The target is a carrier domain-containing protein from Alteromonas, and the sequence used here may be a single domain of it. The site is a mostly helical surface that mixes glutamates with aromatic and polar side chains. The binder is a nanobody of 119 residues.

Target sequence: MSLSHITQFIVEYIEENTSEAAPSIDATTEFATSGILDSFAILNLIITLESEFEIKFSIDELSDESIRTVGPLAKLVHAKRGDS

Starting nanobody sequence: QVQLVESGGGLVQAGGSLRLSCGASGTDLSKAFDGWYRQASGKQRELVASITKRGRIIYADSVKGRFTISRDNAKNTVYLQMNSLKPEDTAVYYCKALFFYPYYTAKYWGQGTQVTVSS

Predicted complex (target, then binder):
Amino acid sequence: MSLSHITQFIVEYIEENTSEAAPSIDATTEFATSGILDSFAILNLIITLESEFEIKFSIDELSDESIRTVGPLAKLVHAKRGDS
Amino acid sequence: QVQLVESGGGLVQAGGSLRLSCGASGTDLSKAFDGWYRQASGKQRELVASITKRGRIIYADSVKGRFTISRDNAKNTVYLQMNSLKPEDTAVYYCKALFFYPYYTAKYWGQGTQVTVSS
């Protein structure tokens, strides 16, 4: 599963679930403290990623503030899949 | 009841073309994140191409320039045009539809269609 696919998946999820009108979403988007996604939508994003890509996030990974940004989150998912 | 049905698979010589179709019932593919996946014997299922609700397209590197994904909303059908086929494209091809709801993601798969490319 390519990094590009994972990134687009996250972007599409955010675009469908954002609490803000029509923002431009890309790999640089921070989606938590910005208010783009509420806490329930973030939880569902995590659950959706675990199901779709057959991975499991650790508590330490979920505590890392960097994964509240699209690009770093996609890279973490890609690394956990072991795909190139 | 949602159902995805693939068709258009078959046996073709290297360099040939096939067009796969994924017809849907019980759901509206214009509102989905749609994709084509394939699984070769003894390998894991891999993404081939995807098309988002908003029309953004991603291809696997191995098929770029040879395969084209499209969606016909009037027919509720997603297509995969496969040109310049190679023996390594031999696999069962599956279509998949994802729906992102506020707190729930729905995922549906088709049954698959066999594509065999002879050298």

Residues are numbered sequentially along each chain, not by an antibody scheme. All structures and binding outcomes here are computed, and none is measured. Each candidate carries substitutions in the nanobody and is compared with the template, the best design so far.

## Positions 52 and 102

What happens with glutamine in place of Thr52 and lysine in place of Pro102? Thr52 rests against target Gln8 and hydrogen-bonds to Glu12, while Pro102 only grazes the target.

The modelled interface deteriorates, so the starting design remains the template. Lys102 gains backbone hydrogen bonds and a salt bridge to target Asp38, but Gln52 loses the hydrogen bond. Binder Arg54 and Arg56 also lose salt bridges, perhaps displaced by the longer glutamine.

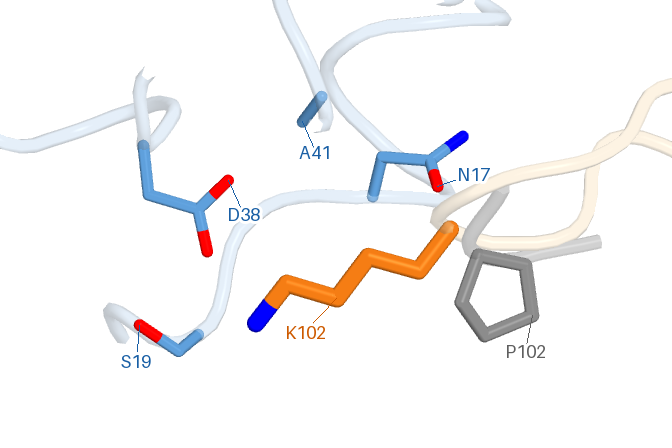
Lysine (orange) in place of Pro102 (gray), with target Asn17, Asp38 and Ala41 in blue. The close-ups each come from a single predicted structure, whose polar contacts are dashed; the description keeps to bonds found in a majority of the models.

## Positions 53 and 58

How does CDR2 fare with serine in place of Lys53 and valine in place of Ile58? Lys53 pairs with target Glu16, and Ile58 lies against target Ser4, His5 and Gln8.

The modelled interaction gets stronger, and this candidate becomes the template. Ser53 hydrogen-bonds to target Glu12 through both backbone and side chain, while Val58 gives up Gln8. These close-range bonds may outweigh the exposed salt bridges lost from binder Lys53, Arg54 and Arg56.

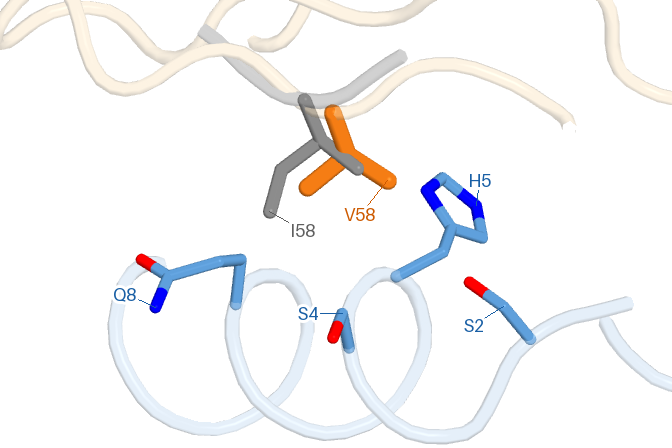
Valine in place of Ile58, near target Ser4, His5 and Gln8.

## Positions 100 and 103

What about methionine in place of Phe100 and histidine in place of Tyr103? Phe100 covers target Phe9, Glu12, Tyr13 and Glu16. Tyr103 hydrogen-bonds to target Asp38 and contacts Phe40 and Ala41.

The pair is predicted to be tolerated, without gain, and the template stays. Met100 keeps most of the ring's contacts and adds a backbone bond to target Asn17, while His103 retains only Phe40. A flexible hydrophobic chain can apparently stand in for the ring at 100.

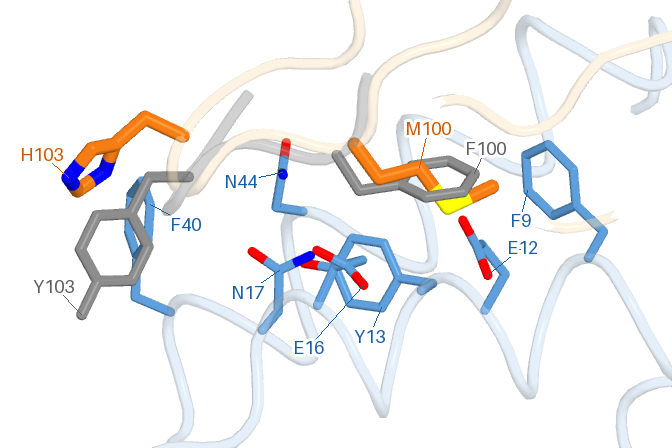
Methionine in place of Phe100 and histidine in place of Tyr103, with target Phe9, Tyr13 and Phe40.

## Positions 58 and 102

What follows from isoleucine in place of Val58 and glutamate in place of Pro102? Val58 contacts target Ser4 and His5, and Pro102 brushes target Asn17.

The modelled interaction gets weaker, and neither is kept. Ile58 regains target Gln8, but binder Ser50 loses its hydrogen bond to His5. Glu102 finds no new partner, and its charge may suit this acidic surface poorly.

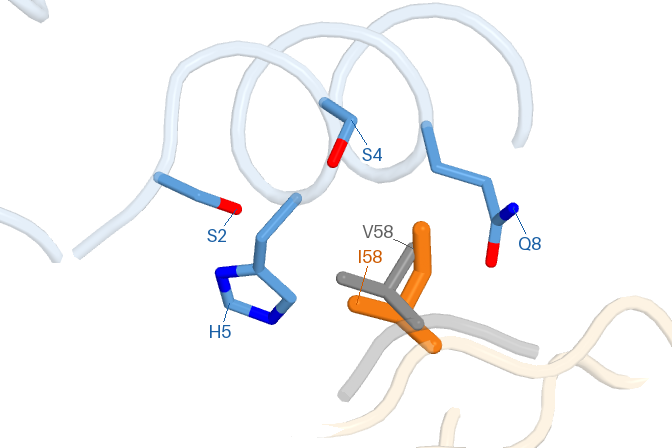
Isoleucine in place of Val58, beside target Ser4, His5 and Gln8.

## Positions 33 and 105

What comes of aspartate in place of Phe33 and serine in place of Thr105? Phe33, in CDR1, sits on target His5, Phe9 and Glu12, and Thr105 hydrogen-bonds to target Thr48.

This is predicted to be severely damaging, and the template stands. The candidate cannot be placed reliably on the target. Aspartate is the likelier culprit, since it removes a ring and would bring negative charge near target Glu12.

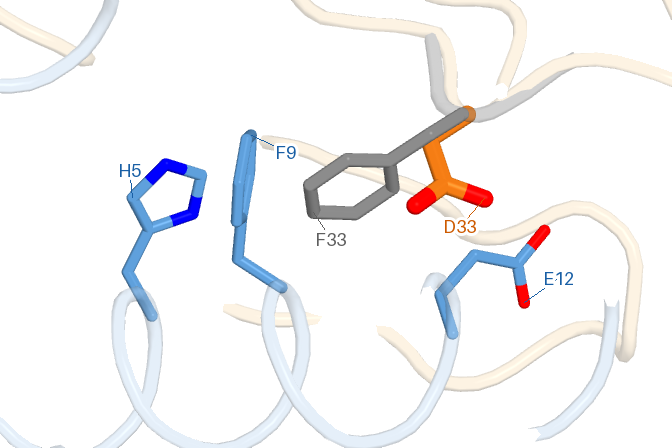
Aspartate in place of Phe33, overlaid on the template's pose near target His5, Phe9 and Glu12.

## Positions 56 and 103

How do glutamate in place of Arg56 and asparagine in place of Tyr103 fare? Arg56 leans on target Gln8 and pairs with Glu15, while Tyr103 meets target Asp38, Phe40 and Ala41.

The modelled interface deteriorates, and both are dropped. Glu56 keeps Gln8 but loses the salt bridge, and Asn103 holds only Phe40. Histidine at 103 shed the same contacts in a tolerated candidate, which points toward the charge reversal at 56.

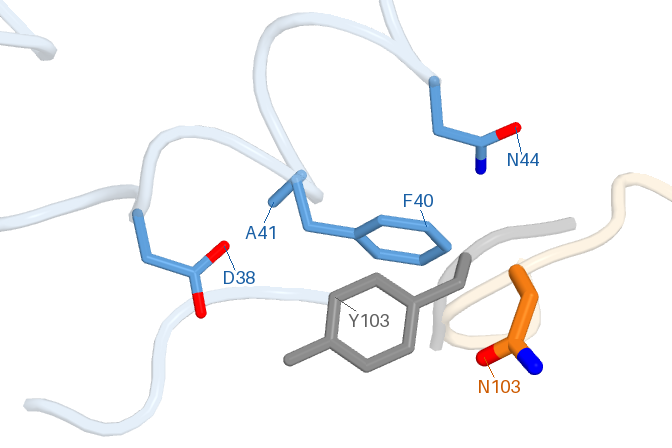
Asparagine in place of Tyr103, near target Asp38, Phe40 and Ala41.

## Positions 54, 56 and 100

What if the nanobody has asparagine in place of Arg54, leucine in place of Arg56 and histidine in place of Phe100? Both arginines pair with target Glu15, and Phe100 lies across target Phe9 and Tyr13.

The modelled interaction gets far weaker, leaving the template unchanged. No dependable binding arrangement emerges. Removing both partners of Glu15 while making position 100 more polar probably undermines two anchors at once.

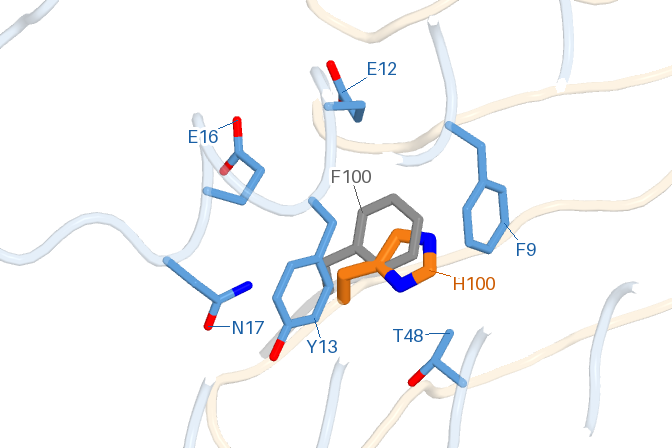
Histidine in place of Phe100, overlaid on the template's pose by target Phe9, Glu12, Tyr13 and Glu16.

## Positions 99, 101 and 102

How does CDR3 respond to arginine in place of Phe99, proline in place of Tyr101 and asparagine in place of Pro102? Phe99 has no lasting target contact, and the other two skim target Asn17.

The combination is predicted to be advantageous and becomes the template. Arg99 forms a salt bridge to target Glu16, and the backbones of binder Phe100 and Asn102 bond to Glu16 and Asn17 respectively. Binder Tyr103 leaves target Asp38 and Phe40. The added charge pair and the relocated proline, which may reshape the loop, could both contribute.

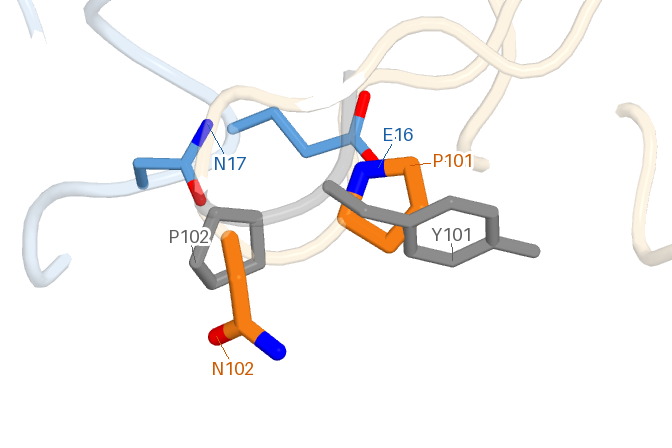
Proline in place of Tyr101 and asparagine in place of Pro102, beside target Glu16 and Asn17.

## Positions 33, 56 and 104

What results from serine in place of Phe33, glutamine in place of Arg56 and methionine in place of Tyr104? Phe33 spans target His5, Gln8, Phe9 and Glu12, Arg56 pairs with target Glu15, and Tyr104 rests on target Phe40.

The modelled interface deteriorates sharply, and all are discarded. Ser33 reaches only Glu12, Gln56 makes no salt bridge, and Met104 has no stable contact. Losing both rings and a charge plausibly loosens the whole fit, as binder Leu47, Ser50 and Thr105 also lose contacts.

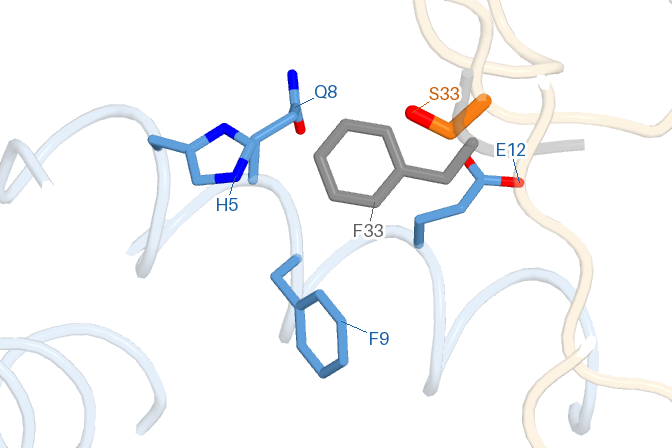
Serine in place of Phe33, with target His5, Gln8, Phe9 and Glu12.

## Positions 52 and 98

What is the effect of serine in place of Thr52 and valine in place of Leu98? In this template, Thr52 contacts target Gln8 and Leu98 contacts target Phe9.

The modelled interface improves, making this the new template. Yet Ser52 only brushes target Glu12, and Val98 hardly reaches Phe9. The contacts do not explain the gain, though smaller side chains might ease crowding.

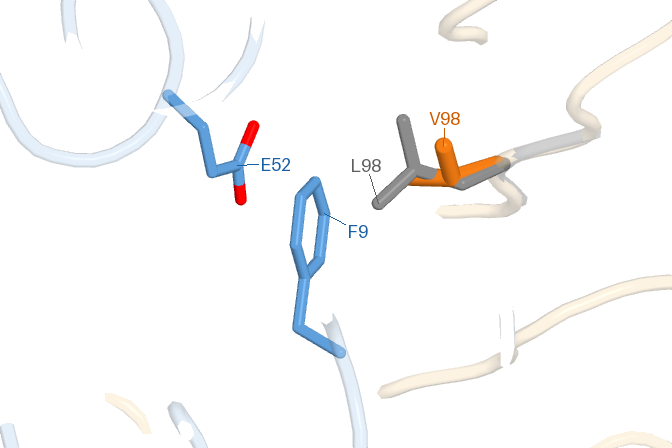
Valine in place of Leu98, near target Phe9 and Glu52.

## Positions 52, 103 and 104

What about glycine in place of Ser52, with arginine in place of both Tyr103 and Tyr104? Ser52 grazes target Glu12. Tyr103 now lies against target Tyr13, Asn17, Leu37 and Ala41, and Tyr104 against Phe40.

The set is predicted to be damaging and is not adopted. Arg103 gains a salt bridge to target Asp38 but no longer lies against Tyr13 or Leu37. Arg104 keeps Phe40, and binder Asn102 loses its backbone bond. The new charges may not repay the lost aromatic packing, and glycine may loosen CDR2.

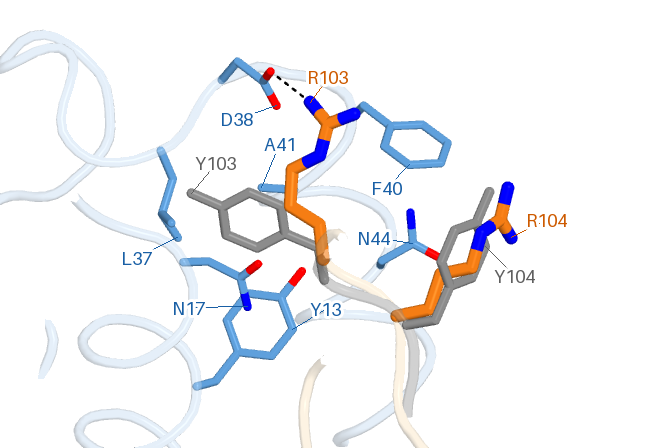
Arginines in place of Tyr103 and Tyr104, among target Tyr13, Leu37, Asp38 and Phe40.

## Positions 53 and 98

What happens with histidine in place of Ser53 and proline in place of Val98? Ser53 hydrogen-bonds to target Glu12, while Val98 skims target Phe9.

The modelled interaction gets much weaker, so the template holds. The complex has no trustworthy predicted arrangement. Histidine may be too bulky for serine's role, or proline may distort the base of CDR3.

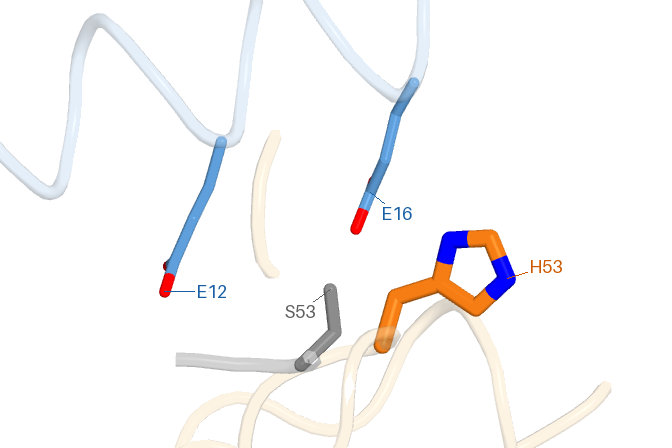
Histidine in place of Ser53, by target Glu12 and Glu16.

## Positions 31 and 33

How does CDR1 fare with tyrosine in place of Lys31 and histidine in place of Phe33? Lys31 lightly touches target Glu12 and Glu16, and Phe33 covers target His5, Gln8, Phe9 and Glu12.

The pair is predicted to be highly damaging and is set aside. Its position on the target is uncertain. As with aspartate and serine, a more polar residue at 33 accompanies a large loss, which suggests a need for hydrophobic bulk, although that position never changes alone.

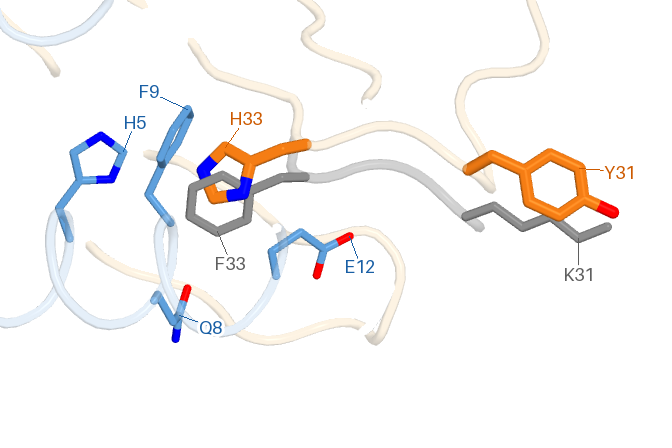
Histidine in place of Phe33 and tyrosine in place of Lys31, near target His5, Phe9 and Glu12.

## Positions 50, 101 and 105

What follows from leucine in place of Ser50, valine in place of Pro101 and tyrosine in place of Thr105? Ser50 and Thr105 hydrogen-bond to target His5 and Thr48 respectively, and Pro101 grazes target Glu16 and Asn17.

The modelled interface deteriorates greatly, and none is carried forward. Tyr105 gains target Phe9 and Glu52, but both original hydrogen bonds disappear and Val101 makes no lasting contact. Binder Phe33 and Val58 lose target His5, so the bulkier Leu50 may be pushing them away.

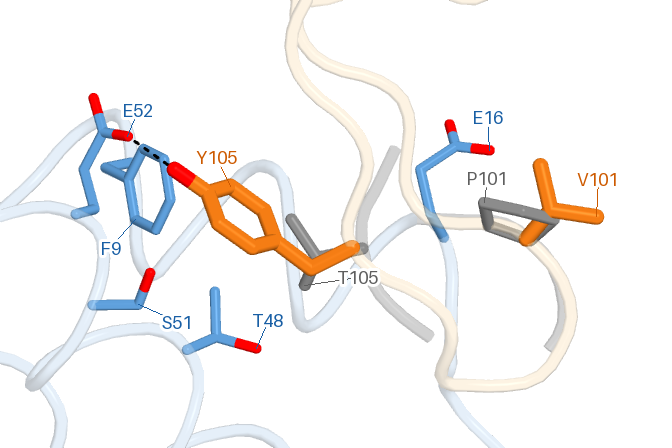
Tyrosine in place of Thr105 and valine in place of Pro101, with target Phe9, Glu16, Thr48 and Glu52.

## Positions 52 and 54

What comes of asparagine in place of Ser52 and leucine in place of Arg54? Ser52 brushes target Glu12, and Arg54 pairs with target Glu15.

The modelled interaction gets far weaker, and the template is retained. Asn52 hydrogen-bonds to target Gln8, and Leu54 still touches Glu15 but cannot complement its charge. Binder Arg56 loses its bridge too, so an unpaired Glu15 is a likely cause.

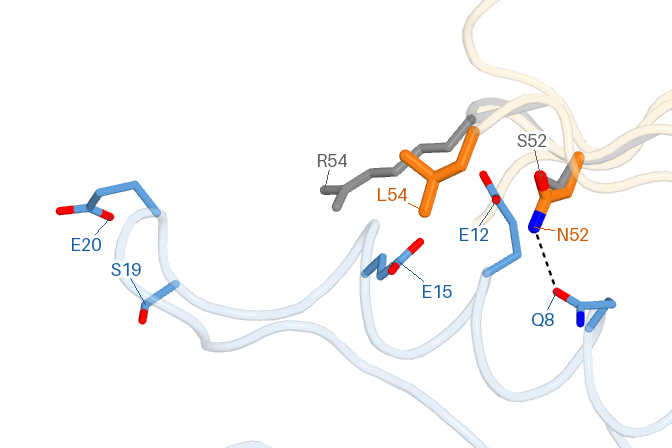
Leucine in place of Arg54 and asparagine in place of Ser52, near target Gln8, Glu12 and Glu15.

## Positions 53 and 102

How do arginine in place of Ser53 and lysine in place of Asn102 fare? Ser53 hydrogen-bonds to target Glu12, and the Asn102 backbone to target Asn17.

Together they are predicted to be very damaging, and both are rejected. Arg53 bridges to target Glu15 and Glu16 but lacks serine's side-chain bond. Lys102 loses the backbone bond, and binder Tyr103 no longer rests on target Tyr13, Asn17 or Leu37. Extra salt bridges apparently cannot make up for this lost close fit.

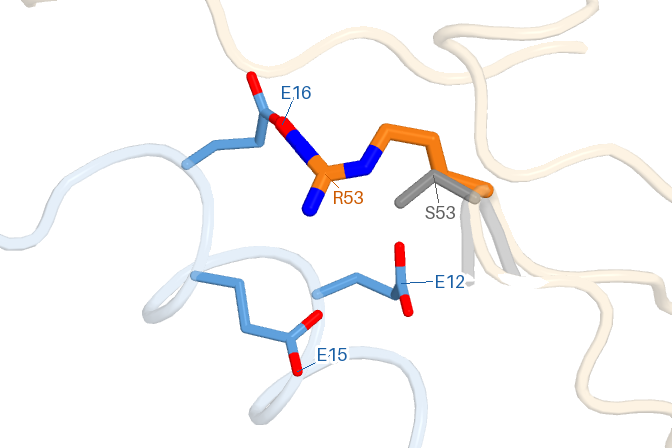
Arginine in place of Ser53, facing target Glu12, Glu15 and Glu16.

## What the predictions favor

The best design overall carries Ser52, Ser53, Val58, Val98, Arg99, Pro101 and Asn102. Its modelled interface is far better than the starting one and is predicted with confidence.

Final nanobody sequence: QVQLVESGGGLVQAGGSLRLSCGASGTDLSKAFDGWYRQASGKQRELVASISSRGRIVYADSVKGRFTISRDNAKNTVYLQMNSLKPEDTAVYYCKAVRFPNYYTAKYWGQGTQVTVSS

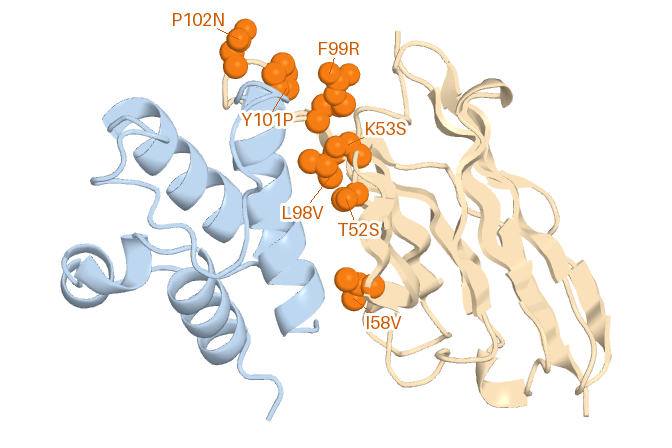
The final complex, with the target pale blue, the nanobody pale orange and the substituted side chains as orange spheres.

The predictions favor hydrophobic bulk at binder positions 33 and 100, covering target Phe9 and its neighbors, with methionine tolerated at 100. Binder Tyr103 and Tyr104 extend this cover over target Tyr13, Leu37, Ala41 and Phe40, and the CDR3 backbone bonds to target Tyr13, Glu16 and Asn17.

Around that core, they favor well-placed positive charges: binder Arg54 and Arg56 for target Glu15, Arg99 for Glu16, and Lys96 and Lys107 for Glu52. Small hydroxyl side chains suit binder positions 50, 53 and 105, bonding to target His5, Glu12 and Thr48 respectively. Compact residues do well at binder positions 52, 58 and 98.

Because substitutions come in groups, these preferences are inferences. The predictions argue against polar residues at binder position 33, acids near the target's glutamates, bulk at binder positions 50, 52 and 53, leaving target Glu15 unpaired, and adding salt bridges at the expense of close packing.